Student: The target is a bacterial DUF3303 domain-containing protein.

Target sequence: MQFMLTWTLHPETFEEALQYFSQLTPEDDREQLGESVTLVGRWNDLVSRTGVAILESDDVSAVNDFCLKWTNVCDMKITPVMNDEKVRALGKSRS

Starting nanobody, numbered sequentially along the chain: EVQLVESGGGLVQAGGSLRLSCVASGITSKRILSAWYRQPPGNERDWVATILTELTPRADSVKGRFTVSRDNAKNTLYLQMNSLEPEDTATYYCWDRKNKIWGQGTLVTVSS

Predicted complex (target, then binder):
């Protein structure tokens, strides 16, 4: 199952969050996400202090647990999403 | 006025351990990110480890050997250094990002 994670970094802690993130490795990302959550892709808009990621997991609690690690520096939203294959399959079934 | 004071440095044999402390005083704003840096003799100040959330990124050269932790009730940042090597010889500084201040440093010397 795929989730779209969007966030807005708090302005008063932006530089702290940026320094911390710049010092994480891909192995650190995997450790923070845990074994049941996979990062499909992540993009940051540093000028607006926002970002988006696609996560894959069958465990919504694990997705929330990951997000809760960051709530001291950002506001986050988790939205269930569908890839093109699933959207097209759903559309075909509706006829 | 915010001040950082490091302690716990000294002379230690290779393979030994030390625990550094950094006590903050005069805190008037919430601290989110703290870090340890070190400056080897005659060199630039290098990043060692950072703490913001539970996972604490560390420089590759110290991964598995150094651990950073924090006691917010005591306003104290810790660096546990194990399996020390002569290359770890440096003055160790704590850094507070919010207030943009350094401590005065504590010297660690690792002899072979």
């Amino acid at each position: 199952m795929q989730f779209m994670l969007t966030w807005t970094l708090h302005p008063e802690t932006f530089e702290e969050a940026l320094q911390y993130f710049s010092q994480l490795t891909p192995e650190d990302d995997r450790e923070q996400l845990g074994e049941s959550v996979t990062l499909v892709g992540r993009w940051n808009d540093l000028v607006s202090r926002t970002g988006v990621a696609i996560l894959e997991s069958d465990d919504v609690s694990a997705v929330n647990d990951f997000c809760l690690k960051w709530t001291n520096v950002c506001d986050m939203k988790i939205t269930p999403v569908m890839n093109d294959e699933k959207v097209r399959a759903l559309g075909k079934s509706r006829s | 006025e915010v001040q950082l004071v490091e302690s716990g440095g000294g002379l230690v044999q290779a393979g030994g351990s030390l625990r550094l402390s950094c006590v903050a005083s005069g805190i008037t704003s919430k601290r989110i990110l703290s870090a340890w840096y070190r400056q080897p003799p005659g060199n630039e100040r290098d990043w060692v480890a950072t703490i913001l959330t539970e996972l604490t990124p560390r420089a590759d050269s110290v991964k598995g050997r150094f651990t950073v932790s924090r006691d917010n009730a005591k306003n104290t940042l810790y660096l546990q250094m194990n399996s020390l090597e002569p290359e770890d010889t440096a003055t160790y500084y704590c850094w507070d990002r919010k207030n943009k201040i350094w401590g005065q440093g504590t010297l660690v010397t690792v002899s072979s």

Tutor: All structures and effects on binding here are computed predictions, not measurements.

Student: What does Leu55→Phe in the nanobody's CDR2 do?

Tutor: It is predicted to leave binding about the same. Both residues hydrogen-bond through their backbone to target Tyr20 and rest against Asp28, Glu31 and Gln32. The ring also reaches target Leu24, and binder Lys63 gains a salt bridge to target Asp28, without clear benefit. The starting design remains the current lead.

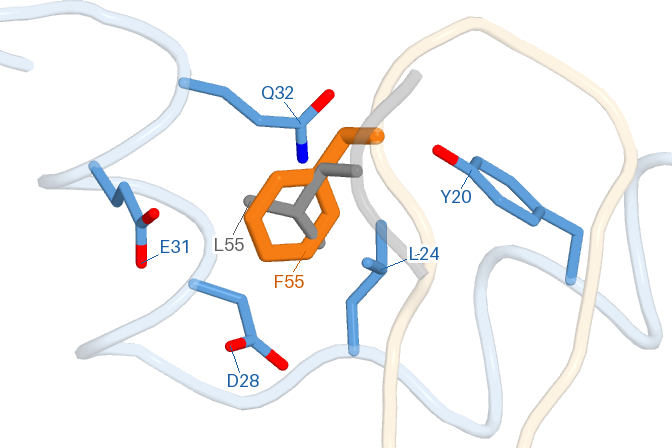
Leu55→Phe, with the old side chain gray, the new one orange, and target Tyr20, Leu24, Asp28, Glu31 and Gln32 blue. Only one of the repeated predictions is pictured each time, with dashes for its possible hydrogen bonds; only those that persist from model to model count as bonds in the text.

Student: What about Ile32→Leu in CDR1 with Lys98→Ala in CDR3?

Tutor: That pair is predicted to weaken binding greatly. In the current lead, Ile32 touches target Thr13 and Glu16, while Lys98 forms a salt bridge with Glu16 and a hydrogen bond to the target's Glu12 backbone. Alanine's side chain can make neither bond, but the variant cannot be placed reliably, and either mutation could be responsible.

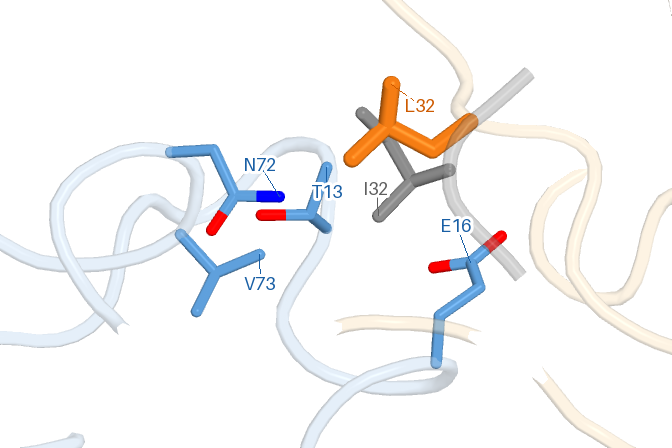
Ile32→Leu beside target Thr13, Glu16, Asn72 and Val73.

Student: And Lys98→Tyr by itself?

Tutor: It is predicted to impair binding severely. No dependable pose emerges, but this round isolates position 98. The likely cost is losing a positive charge beside the target's acidic Glu12 and Glu16.

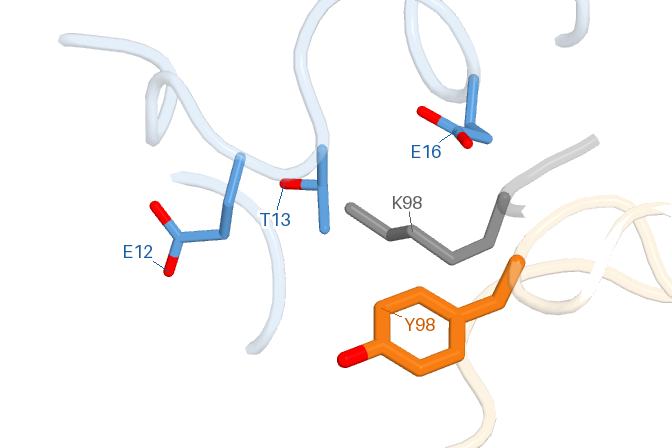
Lys98→Tyr near target Glu12, Thr13 and Glu16.

Student: How does the neighbouring mutation, Arg97→Tyr, fare?

Tutor: It is predicted to weaken binding. Arg97 pairs with the charge of target Glu15 and leans on Glu16. A neutral ring probably suits this acidic stretch of helix less well, though its placement is uncertain.

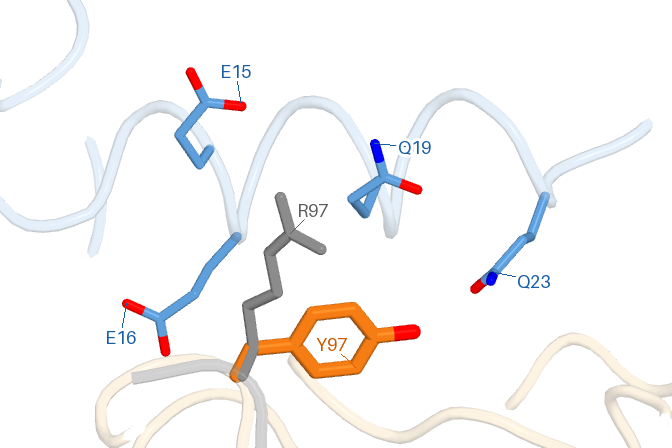
Arg97→Tyr with target Glu15, Glu16, Gln19 and Gln23.

Student: What happens with Thr50→Pro and Leu55→Ala, both in CDR2?

Tutor: Together they are predicted to weaken binding sharply, leaving no trustworthy pose. Thr50 hydrogen-bonds to target Gln23; proline has no hydroxyl and may distort the backbone. Alanine would also lack Leu55's reach toward target Asp28, Glu31 and Gln32. These possible costs cannot be separated.

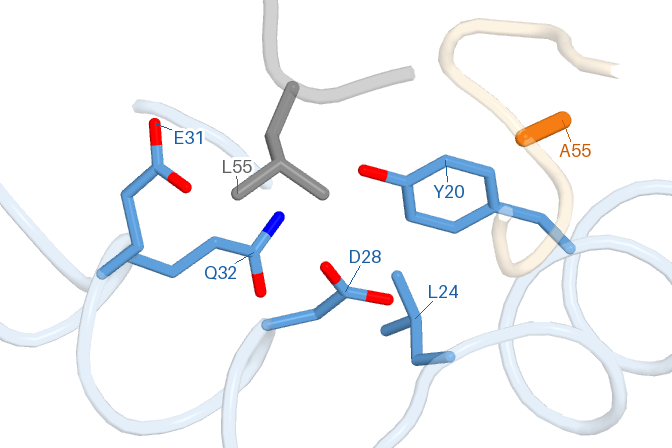
Leu55→Ala laid onto the earlier design's pose, near target Tyr20, Leu24, Asp28, Glu31 and Gln32.

Student: What of Ser29→Glu in CDR1 with Arg97→Gln?

Tutor: This round is predicted to impair binding. Binder position 29 has no lasting target contact before or after. Gln97 touches target Glu16 and hydrogen-bonds to Gln19, but the Glu15 salt bridge disappears, while binder Lys63 gains one with target Asp28. Both mutations make the nanobody more negative, plausibly a drawback against an acidic surface.

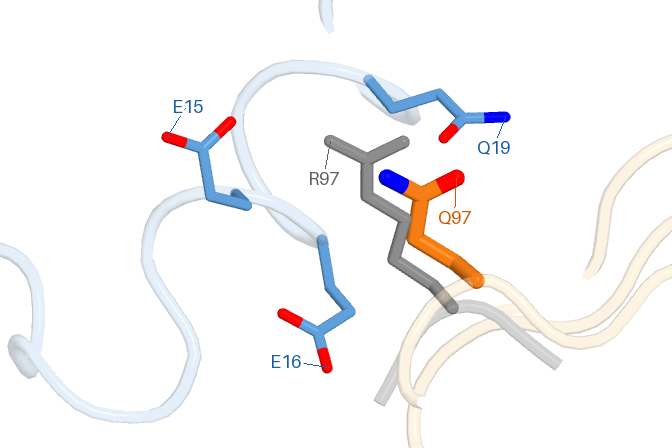
Arg97→Gln beside target Glu15, Glu16 and Gln19.

Student: And Leu33→Lys in CDR1 with Thr50→Asp?

Tutor: They are predicted to impair binding heavily. Leu33 lies against target Glu16, Gln19 and Tyr20, and Thr50 bonds to Gln23 on the same helix. Burying charges there may be costly, although without a reliable pose that remains an inference.

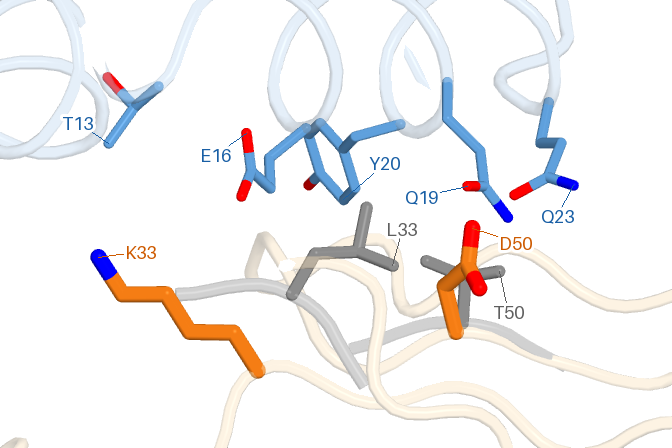
Leu33→Lys and Thr50→Asp laid onto the earlier design's pose, near target Glu16, Gln19, Tyr20 and Gln23.

Student: How about Thr50→Val with Arg97→Phe?

Tutor: The combination is predicted to weaken binding greatly, and its geometry is unresolved. Valine resembles threonine in shape but offers no hydroxyl to target Gln23, and phenylalanine offers no charge to Glu15. Either loss could matter. The starting design is still the current lead.

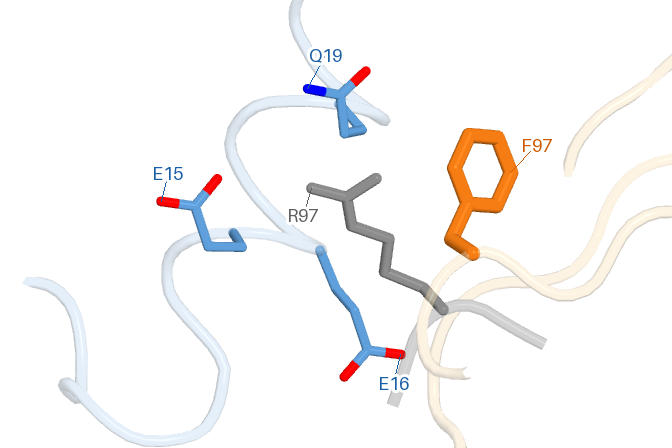
Arg97→Phe near target Glu15, Glu16 and Gln19.

Student: What does Pro57→Leu in CDR2 do?

Tutor: It is predicted to improve binding, and this variant becomes the current lead. Leucine keeps proline's contacts with target Tyr20, Gln23 and Leu24 and adds Asp28. Its neighbours adjust: binder Leu52 reaches target Ala17, binder Thr53 leaves target Tyr20 for Asn72, and binder Leu55 trades its backbone hydrogen bond to Tyr20 for packing against it. Removing the rigid proline may let the loop settle more comfortably.

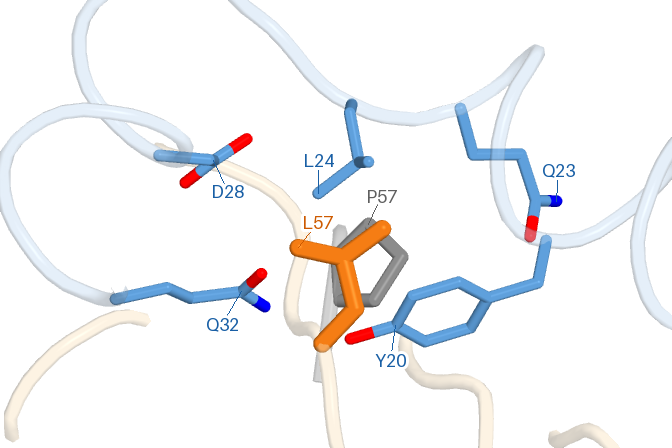
Pro57→Leu among target Tyr20, Gln23, Leu24, Asp28 and Gln32.

Student: From there, what about Arg97→Glu with Lys98→Asn?

Tutor: These mutations are predicted to weaken binding. Glu97 retains the hydrogen bond to target Gln19 that arginine now makes, but loses the Glu15 salt bridge and Glu16 contact. Asn98 bonds to target Glu16 instead of the Glu12 backbone, and binder Leu33 loses touch with target Gln19. Hydrogen bonds apparently do not make up for the positive charges.

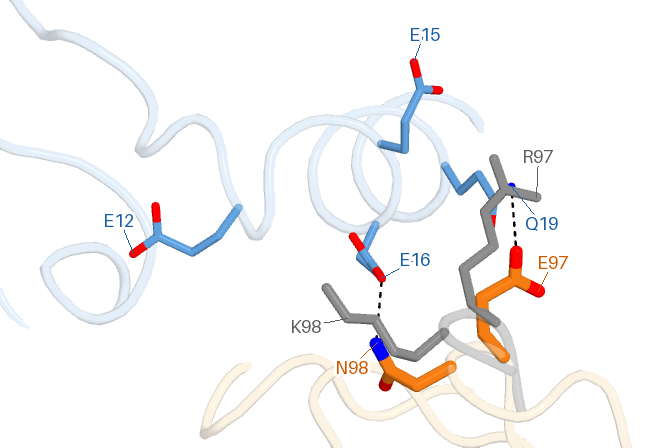
Arg97→Glu and Lys98→Asn with target Glu12, Glu15, Glu16 and Gln19.

Student: And Leu57→Val with Lys98→Arg?

Tutor: This pair is predicted to strengthen binding, so both enter the current lead. Valine gives up target Asp28 but still covers Tyr20, Gln23 and Leu24. Arg98 keeps the bond to the target's Glu12 backbone and restores the Glu16 salt bridge, absent in the previous lead. Binder Lys63 also pairs with target Glu27. Better charge pairing may contribute, but neither mutation can take sole credit.

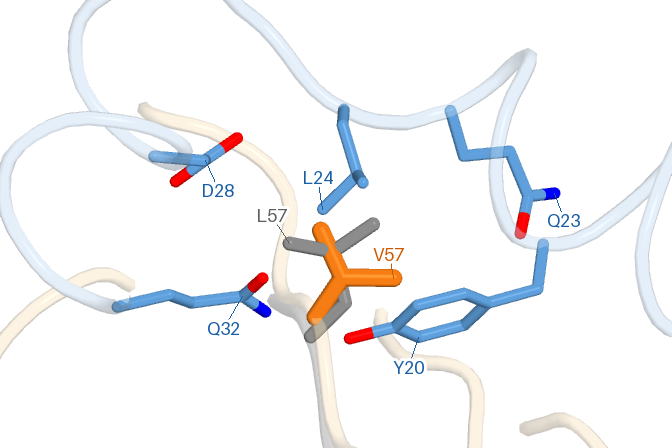
Leu57→Val beside target Tyr20, Gln23, Leu24, Asp28 and Gln32.

Student: What follows from Leu33→Pro with Arg97→Tyr?

Tutor: They are predicted to impair binding severely, and the nanobody shifts on the target. Pro33 makes no stable contact where leucine met the helix. Tyr97 leaves target Glu15 and Gln19, lying against Thr13 and Glu16 and hydrogen-bonding to Asn72. Binder Thr50 gains contact with target Tyr20, but binder Ile32 loses its packing and Lys63 its bridge to target Glu27. The disruption seems to spread well beyond the mutated sites.

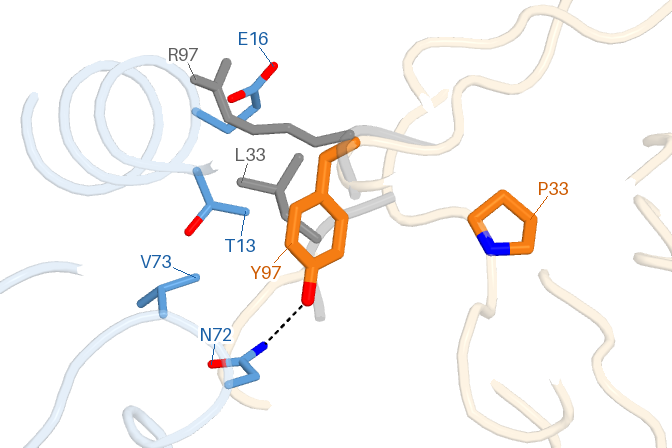
Arg97→Tyr and Leu33→Pro, with the old binder laid onto the new pose, near target Thr13, Glu16, Asn72 and Val73.

Student: How does Val57→Asn fare?

Tutor: Asparagine is predicted to weaken binding. It still touches target Tyr20 and Leu24 and adds a hydrogen bond to Asp28, but loses Gln23. Binder Arg58 gains a salt bridge with target Glu31, while binder Asp60 comes close to the like-charged target Asp28. That repulsion, or a polar group on a hydrophobic patch, may outweigh the new bonds.

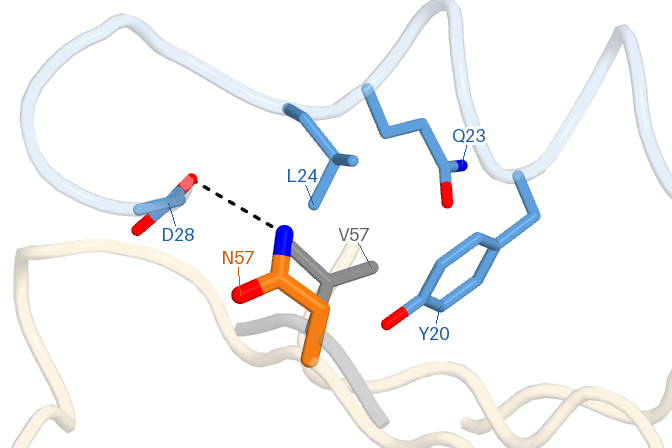
Val57→Asn with target Tyr20, Gln23, Leu24 and Asp28.

Student: What about Thr53→Val in CDR2?

Tutor: Predicted binding hardly changes, and threonine stays. Both side chains rest on target Asn72, suggesting that the hydroxyl contributes little in this arrangement.

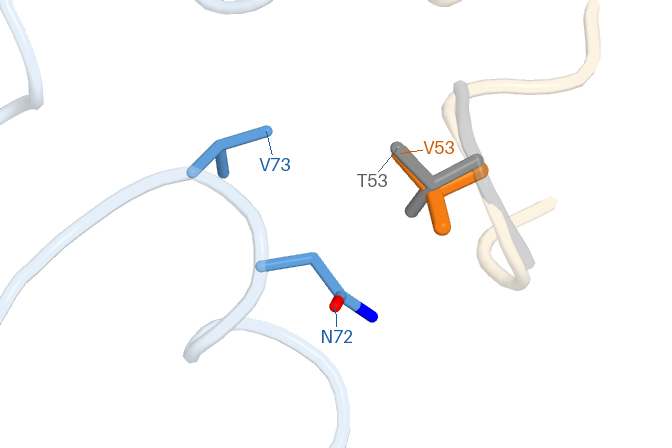
Thr53→Val next to target Asn72 and Val73.

Student: And Leu55→Met with Lys100→Asn in CDR3?

Tutor: This round is predicted to improve binding, and both mutations join the current lead. Leu55 by now sits against target Tyr20, Lys69 and Trp70, and methionine touches the same residues. Binder position 100 has no persistent target contact in either form. Flexible methionine might fit the aromatic rings better, but the contacts neither explain the gain nor show which mutation supplies it.

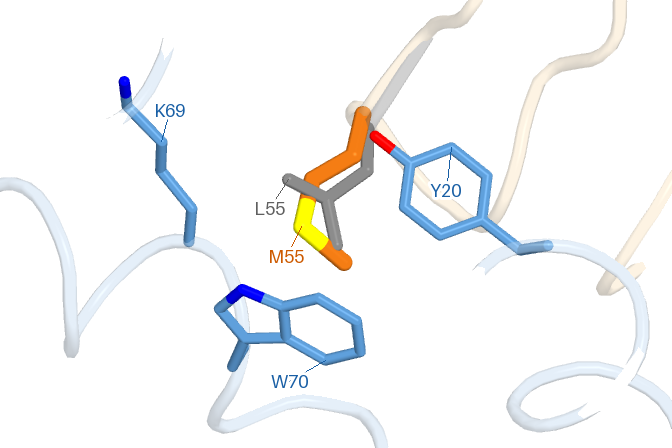
Leu55→Met beside target Tyr20, Lys69 and Trp70.

Student: What do Ile32→Thr and Arg97→Lys do?

Tutor: They are predicted to leave binding roughly unchanged, and neither is kept. Thr32 loses target Thr13 and only grazes Glu16. Lys97 still lies along target Glu15, Glu16 and Gln19 and hydrogen-bonds to Gln19, though without the Glu15 salt bridge. Positive charge here may matter more than that particular bridge.

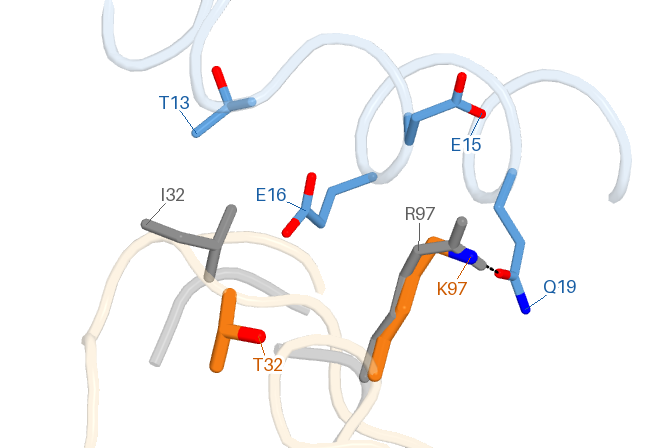
Arg97→Lys and Ile32→Thr near target Thr13, Glu15, Glu16 and Gln19.

Student: How about Thr53→Tyr with Thr56→Met in CDR2?

Tutor: Binding is predicted to stay about level, so the current lead stands. Tyr53 touches target Val73 as well as Asn72. Binder position 56 bonds to target Tyr20 through its backbone, which probably explains why that bond survives the swap. Meanwhile, binder Leu52 loses target Ala17, and binder Lys63 loses a salt bridge with target Glu31, so gains and losses may cancel.

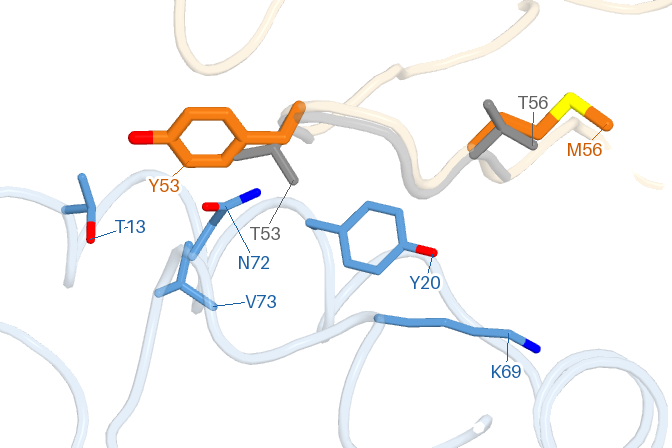
Thr53→Tyr and Thr56→Met with target Thr13, Tyr20, Lys69, Asn72 and Val73.

Student: Which design comes out best overall?

Tutor: The one carrying Leu55→Met, Pro57→Val, Lys98→Arg and Lys100→Asn, which together are predicted to strengthen binding greatly over the start.

Its sequence is: EVQLVESGGGLVQAGGSLRLSCVASGITSKRILSAWYRQPPGNERDWVATILTEMTVRADSVKGRFTVSRDNAKNTLYLQMNSLEPEDTATYYCWDRRNNIWGQGTLVTVSS

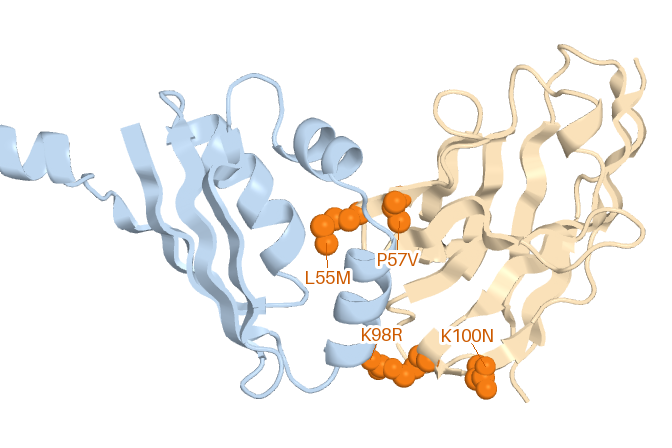
The whole final complex, with the target pale blue, the binder pale orange and the side chains that differ from the start as orange spheres.

Student: So what does this target want from a binder?

Tutor: The predictions favor hydrophobic packing around target Tyr20, flanked by positive charges. Binder Leu33, Leu52, Met55 and Val57 surround that ring, and the backbone of Thr56 hydrogen-bonds to it. Position 57 does best with an aliphatic side chain: leucine beats proline, and valine beats asparagine. Nearby, binder Thr50 supplies a small, neutral hydrogen-bonding partner for target Gln23.

On one flank, long positive side chains at binder positions 97 and 98 meet target Glu12, Glu15 and Glu16. On the other, framework Lys63 pairs with target Glu27, Asp28 and Glu31, though no round tests it directly. Binder position 53 appears tolerant, as perhaps are 32 and 56.

The predictions argue against neutral or acidic residues at 97 and 98, and against proline or a charge at 33 and 50, although the evidence for those last two positions comes only from paired mutations.